# Side-chain changes in a minibinder against a bacterial cofactor biosynthesis protein

## The starting design

The target is a bacterial protein containing a dinitrogenase iron-molybdenum cofactor biosynthesis domain, and the binder is a helical protein of 77 residues. All structures described here are computed, and every effect on binding is inferred from them rather than measured.

Target sequence: MKIAVPLFNERISPHFGRSSRVLVVEVEDGVISRRAVVNVGGEKPFVIARRLVELGVDRLLCGGIQACCKEWLFRQGVSVVDNQMGVADEVLCRMLEAQSERTEGR

Starting binder sequence: NYSEELLYFAYTLLFLYDEGPEMSKKSRKIFLEEFDSVSSDENFKRIKRLARKLVEDPDDEEVRKEAREAINEVLNN

Predicted complex (target, then binder):
């Protein structure tokens, strides 16, 4: 599973459409197996969204995102988890831990 | 870094300005949680005050005018 997280320094970016860097991780068995940072600085919001789809992103973990971008990503098969705040790695790890508990609990 | 923190909060305020009218109050309130840190800087206090006001009433034209001015001062400096 491939997850994208727009960044502002170490934090989840508060504004998807104004983000300059996006963390992209690949998750296997609840563990991050690959990690890269993609530069999207200066791109318009829709261009950023298109690039996430081209990168094969399955899930976007973000702060604020414009409704039009969120709706378009949903139609492309991207799961958007929005309105998240905090240190990106911490929020990401909490999400992965919650999913692992659900899988084990069935 | 001080100036990067001010930029972060300015972008948070900008999102509330841009999308707040289409959001529920509950969703707008989520963005206030990041402003709970202690700061003595008048620019942080101004942005926090404006964010709180936009969460309560995202369509207040006087607040929106002041918020846009505050955002521009931070992002264009």
């Amino acid at each position: 599973m491939k997850i994208a997280v727009p960044l502002f320094n170490e934090r989840i970016s508060p504004h998807f459409g104004r983000s300059s860097r996006v963390l992209v991780v690949e998750v296997e068995d609840g563990v991050i197996s690959r990690r890269a940072v993609v530069n999207v600085g200066g791109e318009k919001p829709f261009v950023i969204a298109r690039r996430l789809v081209e990168l094969g992103v399955d899930r976007l973990l973000c702060g604020g995102i414009q409704a039009c971008c969120k709706e378009w990503l949903f139609r492309q098969g991207v799961s958007v988890v929005d309105n998240q705040m905090g240190v990106a790695d911490e929020v990401l790890c909490r999400m992965l831990e919650a999913q692992s508990e659900r899988t084990e609990g069935r | 870094n001080y100036s990067e923190e001010l930029l972060y909060f300015a972008y948070t305020l900008l999102f509330l300005y841009d999308e707040g009218p289409e959001m529920s109050k509950k969703s707008r309130k989520i963005f206030l949680e990041e402003f709970d840190s202690v700061s003595s800087d008048e620019n942080f206090k101004r942005i926090k005050r404006l964010a709180r006001k936009l969460v309560e009433d995202p369509d207040d034209e006087e607040v929106r005018k002041e918020a846009r001015e505050a955002i521009n001062e931070v992002l264009n400096n």

The binder lays two helices against a surface made mostly of target loops. Along helix 1, E4 hydrogen-bonds to target N9, while L7, Y8 and Y11 gather around target F8. Y8 also reaches target R11 and P14, and Y11 reaches target R18. Further along, L14 lies against target H15 and R18, F15 covers target H15, G64 and I65, D18 hydrogen-bonds to target H15, and E19 meets target Q66.

On helix 2, I30 touches target N83, and F31 rests on target G63, G64, N83 and M85. E34 forms a salt bridge with target R11 and also contacts M85.

Each trial introduces mutations into the template, which is the best design up to that point, and is judged against it.

## The contact faces of helices 1 and 2

Trial 1 combines L7I, Y11P and I30K and is predicted to be severely damaging. The variant has no reliable placement on the target. Proline removes the ring that lay against target F8 and R18 and probably distorts helix 1. However, the changes beside target F8 and N83 may also contribute.

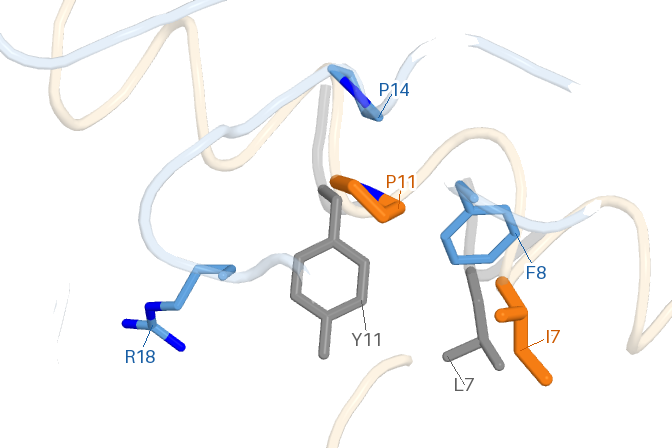
Y11P and L7I overlaid on the template's pose near target F8, P14 and R18, with old side chains in gray, new ones in orange and target residues in blue. Each close-up shows one of several predicted models, with close polar atoms joined by dashes; the text follows the consensus of the predictions, so the two can differ.

In trial 2, S27N is predicted to be advantageous. This helix 2 position only grazes target N83, both before and after the mutation. A longer amide could suit a polar neighbor, but the contacts do not explain the gain. N27 enters the template.

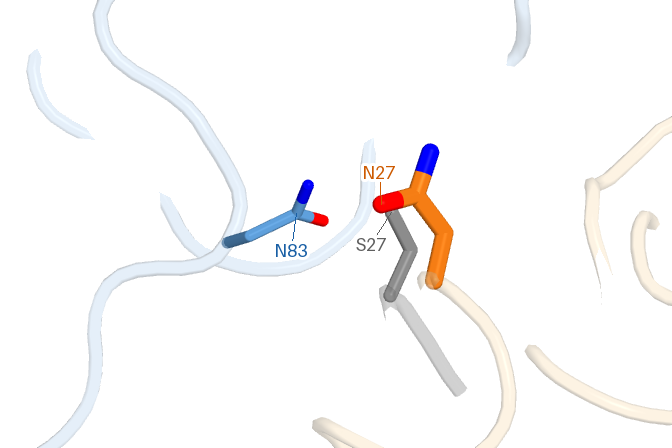
S27N beside target N83.

Trial 3 tests Y8E, and the predicted damage is severe. Tyrosine had spanned target F8, R11 and P14, and with glutamate no dependable complex emerges. Although an acid might pair with the arginine, this site appears to need a broad ring against the phenylalanine and proline.

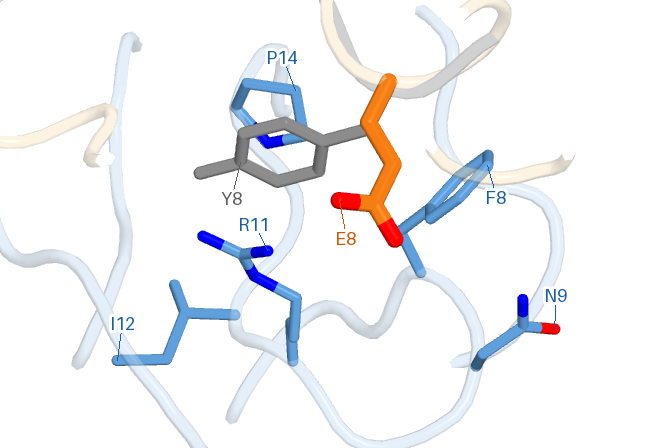
Y8E superimposed on the template's pose, with target F8, N9, R11, I12 and P14.

The pairing of L14R and E19Q in trial 4 is also predicted to be highly damaging, leaving the binding mode uncertain. L14 had lain against target H15 and R18, so arginine there would bring a positive charge close to another. That repulsion is a plausible cause, though it cannot be separated from the loss of charge beside target Q66.

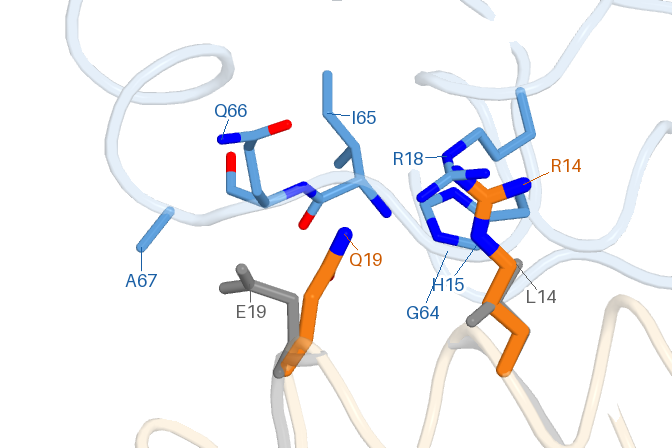
E19Q and L14R placed in the template's pose, with target H15, R18, G64, I65, Q66 and A67.

Trial 5 introduces Y8S, I30P and F31L, a set predicted to be severely damaging. No convincing docked arrangement remains. The binder gives up its rings over target F8 and the G63–G64 segment, and a helix-disrupting proline replaces the isoleucine against target N83 and M85. Any of these could be responsible.

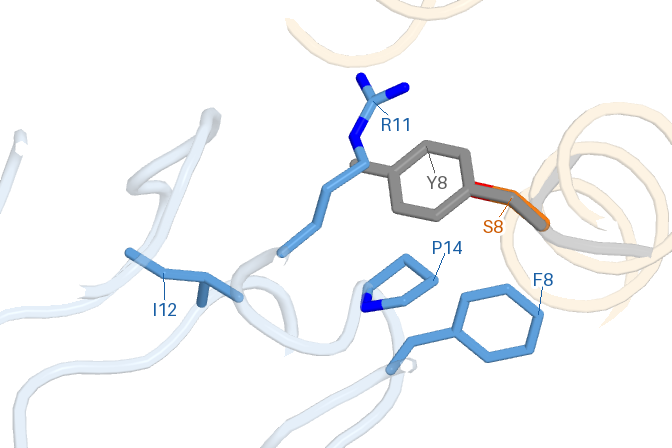
Y8S overlaid on the template's pose near target F8, R11, I12 and P14.

For Y11F, E19D and N27H in trial 6, the prediction is again heavy damage, with no trustworthy pose. The changes look modest: a hydroxyl is removed near target F8 and R18, an acid is shortened beside Q66, and an imidazole appears near N83. Together they show that chemically conservative mutations can still be costly, but the cause is unresolved.

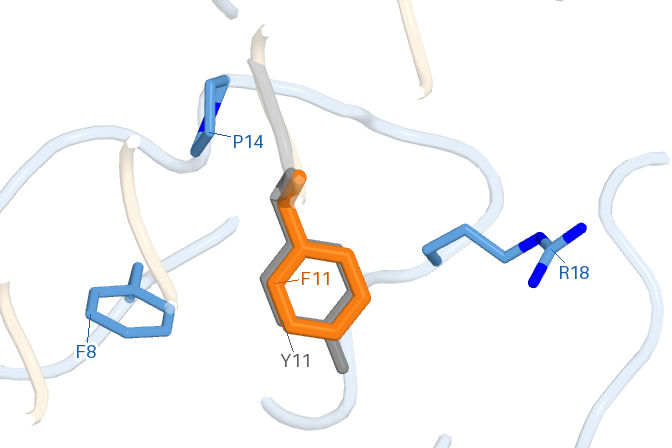
Y11F superimposed on the template's pose, with target F8, P14 and R18.

## Around target P14, H15 and R18

Trial 7 joins F15S with L75E and is predicted to be advantageous. Serine gives up the phenylalanine's packing on target H15, G64 and I65 and instead hydrogen-bonds to the backbone of target P14. On helix 4, position 75 previously had no lasting contact, and its glutamate now forms a salt bridge with target R18.

Elsewhere, binder E19 reaches target I65 and N27 settles against target N83, although binder R68 comes near the like-charged target R18. Either new polar interaction could account for the gain, and both mutations are carried forward.

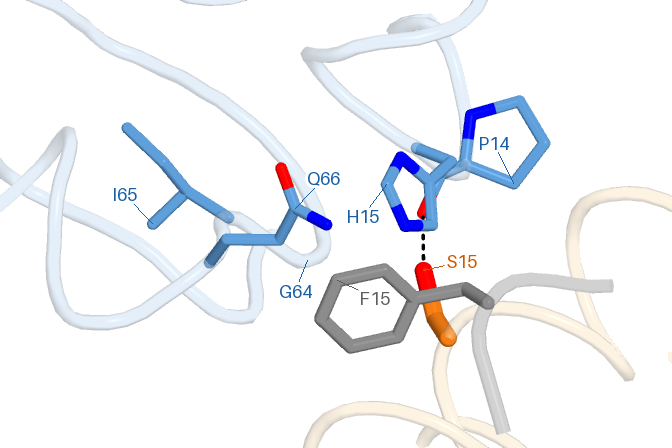
F15S with target P14, H15, G64, I65 and Q66.

In trial 8, N76D is predicted to be damaging. Neither side chain at this helix 4 position makes sustained contact with the target, so the contacts offer no explanation. Adding an acid next to binder E75 brings no second salt bridge.

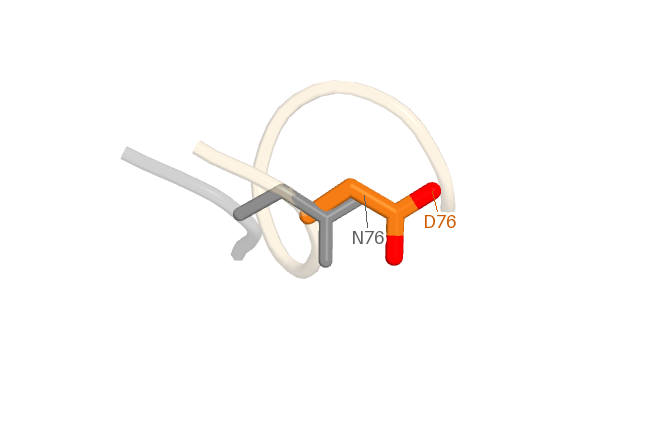
N76D, with no target residue close enough to be drawn.

## The F8 patch and the flanking arginines

Trial 9 combines Y8I and E19L, which are predicted to be strongly damaging. Isoleucine keeps contact with target F8 and P14 but does not reach R11. Leucine retains target I65 and Q66 and adds G64.

Binder S15 and I30 pick up contacts with target H15 and N83, respectively, but E4 loses target N9, Y11 loses R18, and N27 loses N83. The result fits a need for tyrosine's reach at position 8, although the mutations are not separated.

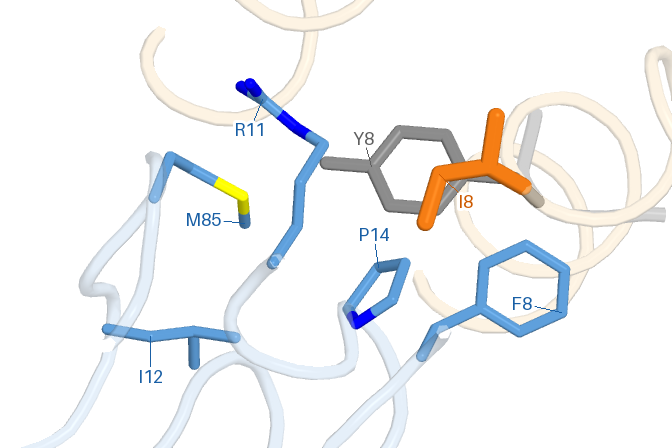
Y8I with target F8, R11, I12, P14 and M85.

L7K alone, in trial 10, is predicted to be severely damaging. Lysine still lies against target F8, presumably through its hydrocarbon stem. The losses occur farther away: binder E19 leaves target I65 and Q66, and F31 leaves G64, while D18 gains Q66. This suggests that the binder sits differently, with a weaker hold on the G63–Q66 loop.

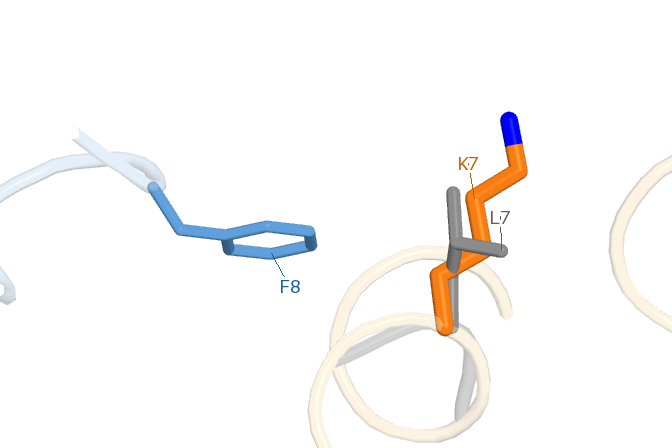
L7K beside target F8.

Damage is predicted for trial 11, which pairs E34N with E75R. N34 still touches target M85 but loses the salt bridge to R11. R75 replaces the salt bridge to target R18 with a like-charge approach, while binder R68 moves away from that arginine. Both target arginines thus lose their acidic partners, a likely cause of the decline, though the share of each is unknown.

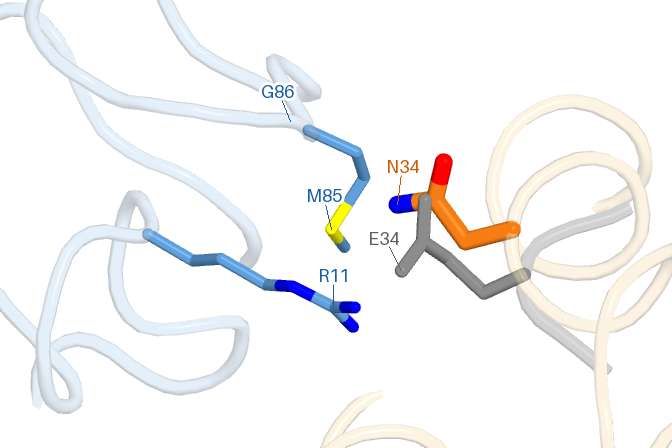
E34N with target R11, M85 and G86.

## The G63–Q66 loop and the periphery

In trial 12, F31M is predicted to be highly damaging. Methionine keeps target M85 but no longer covers G63, G64 or N83. Binder E19 and N27 also lose target Q66 and N83, respectively. New packing of D18 on target H15 and the withdrawal of R68 from target R18 do not compensate. Glycines leave their backbone exposed, and a flat ring probably covers that surface better than a flexible chain.

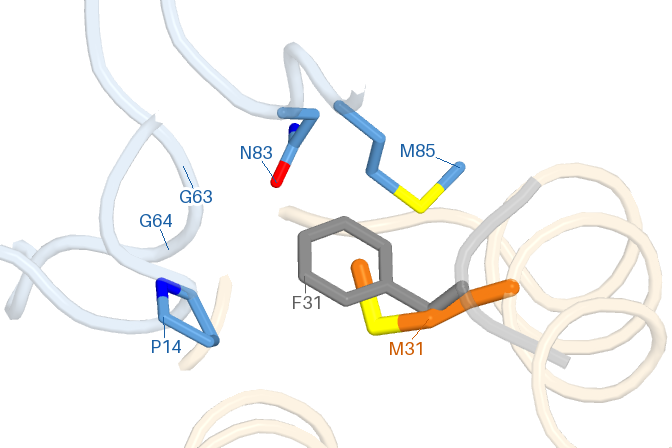
F31M with target P14, G63, G64, N83 and M85.

Trial 13 brings together L7K, E19F and V38M and is predicted to be advantageous. Phenylalanine keeps the glutamate's contacts with target I65 and Q66 and extends to H15 and G64, covering the area that binder F15 once occupied. K7 stays against target F8, and loop position 38 remains off the interface. Binder T12 gains target P14, while E4 loses its hydrogen bond to target N9.

Because L7K alone was damaging on the same template, the benefit presumably depends on its partners. F19 is the likelier source, perhaps securing the loop that slipped in trial 10, but M38 cannot be excluded. All three mutations enter the template.

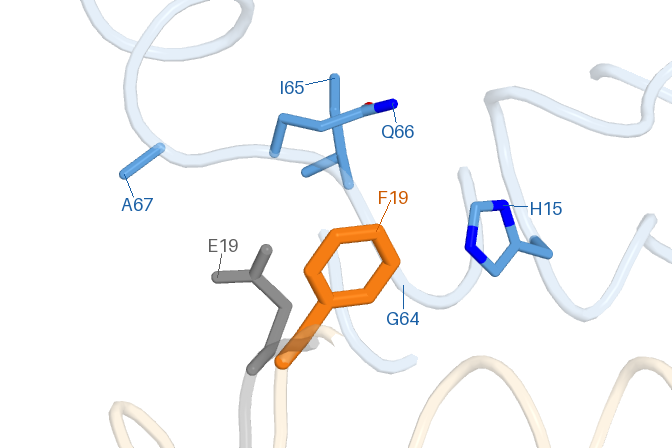
E19F with target H15, G64, I65, Q66 and A67.

S15I and F31V, tested together in trial 14, are predicted to be severely damaging. Isoleucine touches target P14 and G64 but lacks the serine's hydrogen bond to the P14 backbone. Valine retains only target M85. Binder T12, N27 and I30 also lose target P14, N83 and M85, respectively. The shrunken footprint at position 31 resembles that of F31M, although the lost hydrogen bond may matter too.

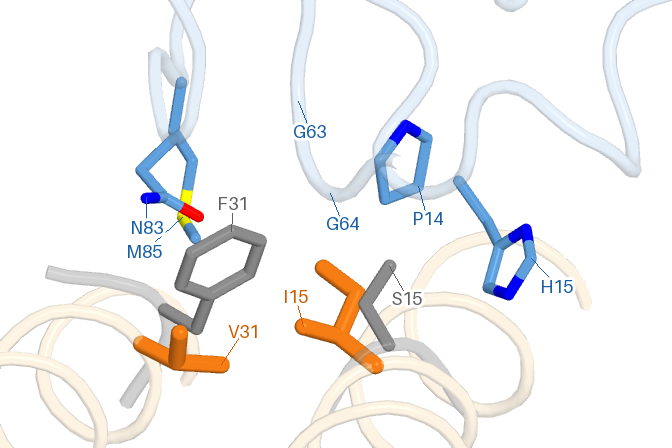
F31V and S15I with target P14, H15, G63, G64, N83 and M85.

Trial 15 makes K7R, M23A and F31Q, and the predicted damage is large. Arginine preserves the contact with target F8, and alanine drops a marginal contact between the binder's loop and target N83. Glutamine, like methionine and valine before it, reaches only target M85. Uncovering the glycines is the most likely cause, although it is not isolated here.

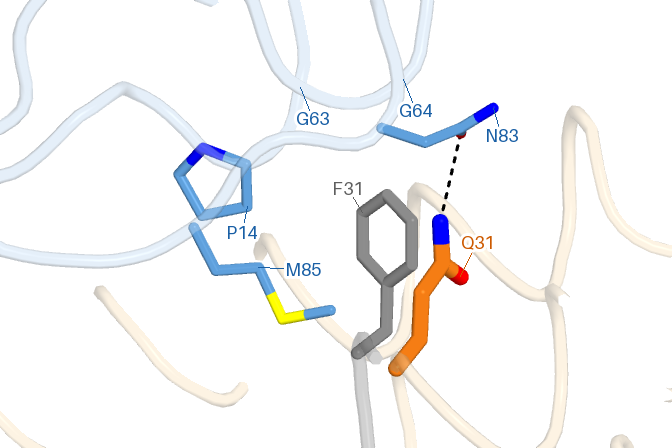
F31Q with target P14, G63, G64, N83 and M85.

In trial 16, N1S is predicted to be tolerated, with an essentially neutral effect. The binder's first residue has no persistent target contact in either form. The hydrogen bond from binder E4 to target N9 returns without a clear benefit, and the template keeps N1.

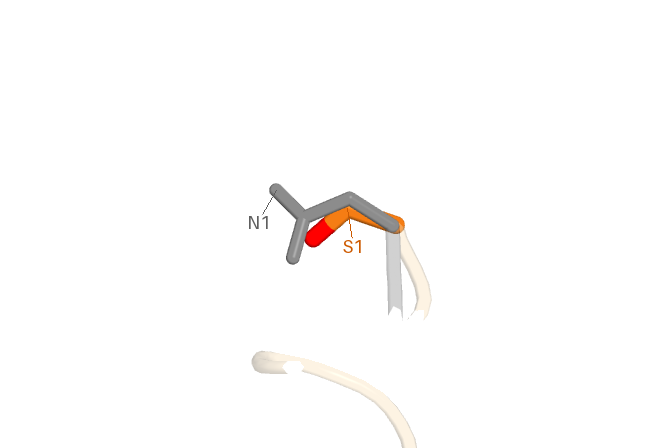
N1S, with no target residue near enough to be shown.

Trial 17 tests F19L, which is predicted to be damaging. Leucine holds target G64, I65 and Q66 but loses H15. Nonpolar character alone therefore seems insufficient, and the ring's value probably lies in bridging H15 and the neighboring loop. F19 is retained.

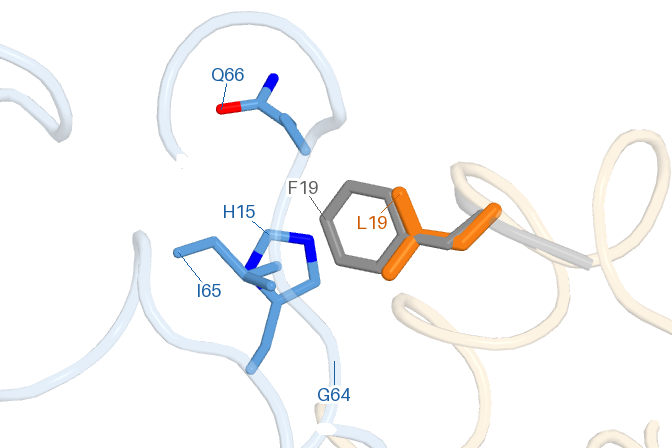
F19L with target H15, G64, I65 and Q66.

## The resulting complex

The best design overall is the template from trial 13, which carries L7K, F15S, E19F, S27N, V38M and L75E. Its interface is modelled with confidence, and it is predicted to bind far better than the starting design.

Final binder sequence: NYSEELKYFAYTLLSLYDFGPEMSKKNRKIFLEEFDSMSSDENFKRIKRLARKLVEDPDDEEVRKEAREAINEVENN

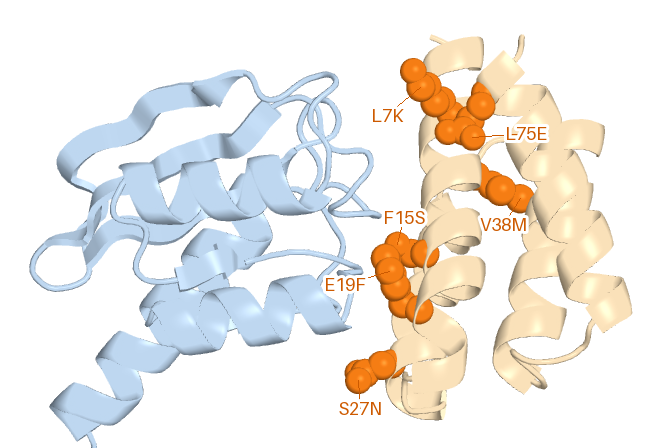
The whole final complex, with the target in pale blue, the binder in pale orange and the side chains that differ from the start as orange spheres.

## What the target wants from a binder

The predictions favor aromatic rings spread across the target's loops. Binder Y8 covers target F8, R11 and P14 and, in the final model, hydrogen-bonds to R11. F31 covers target G63, G64, N83 and M85, and F19 links target H15 to G64, I65 and Q66. Single mutations support each of these rings. Y11 and L14 complete the packing near target R18, though neither was tested alone.

Around the rings, the models favor polar groups with specific partners: S15 for the target P14 backbone, D18 for target H15, and the acids E34 and E75 for target R11 and R18. The evidence for these comes from combined mutations or modelled contacts alone. Asparagine is preferred to serine at binder position 27, beside target N83.

The predictions argue against replacing the rings at binder positions 8, 19 and 31 with nonaromatic side chains, and against aspartate at position 76. Less directly, they discourage prolines within the contact helices and added positive charge near target R18. Lysine at binder position 7 is favored only in combination with F19 and M38, so it should not be copied on its own.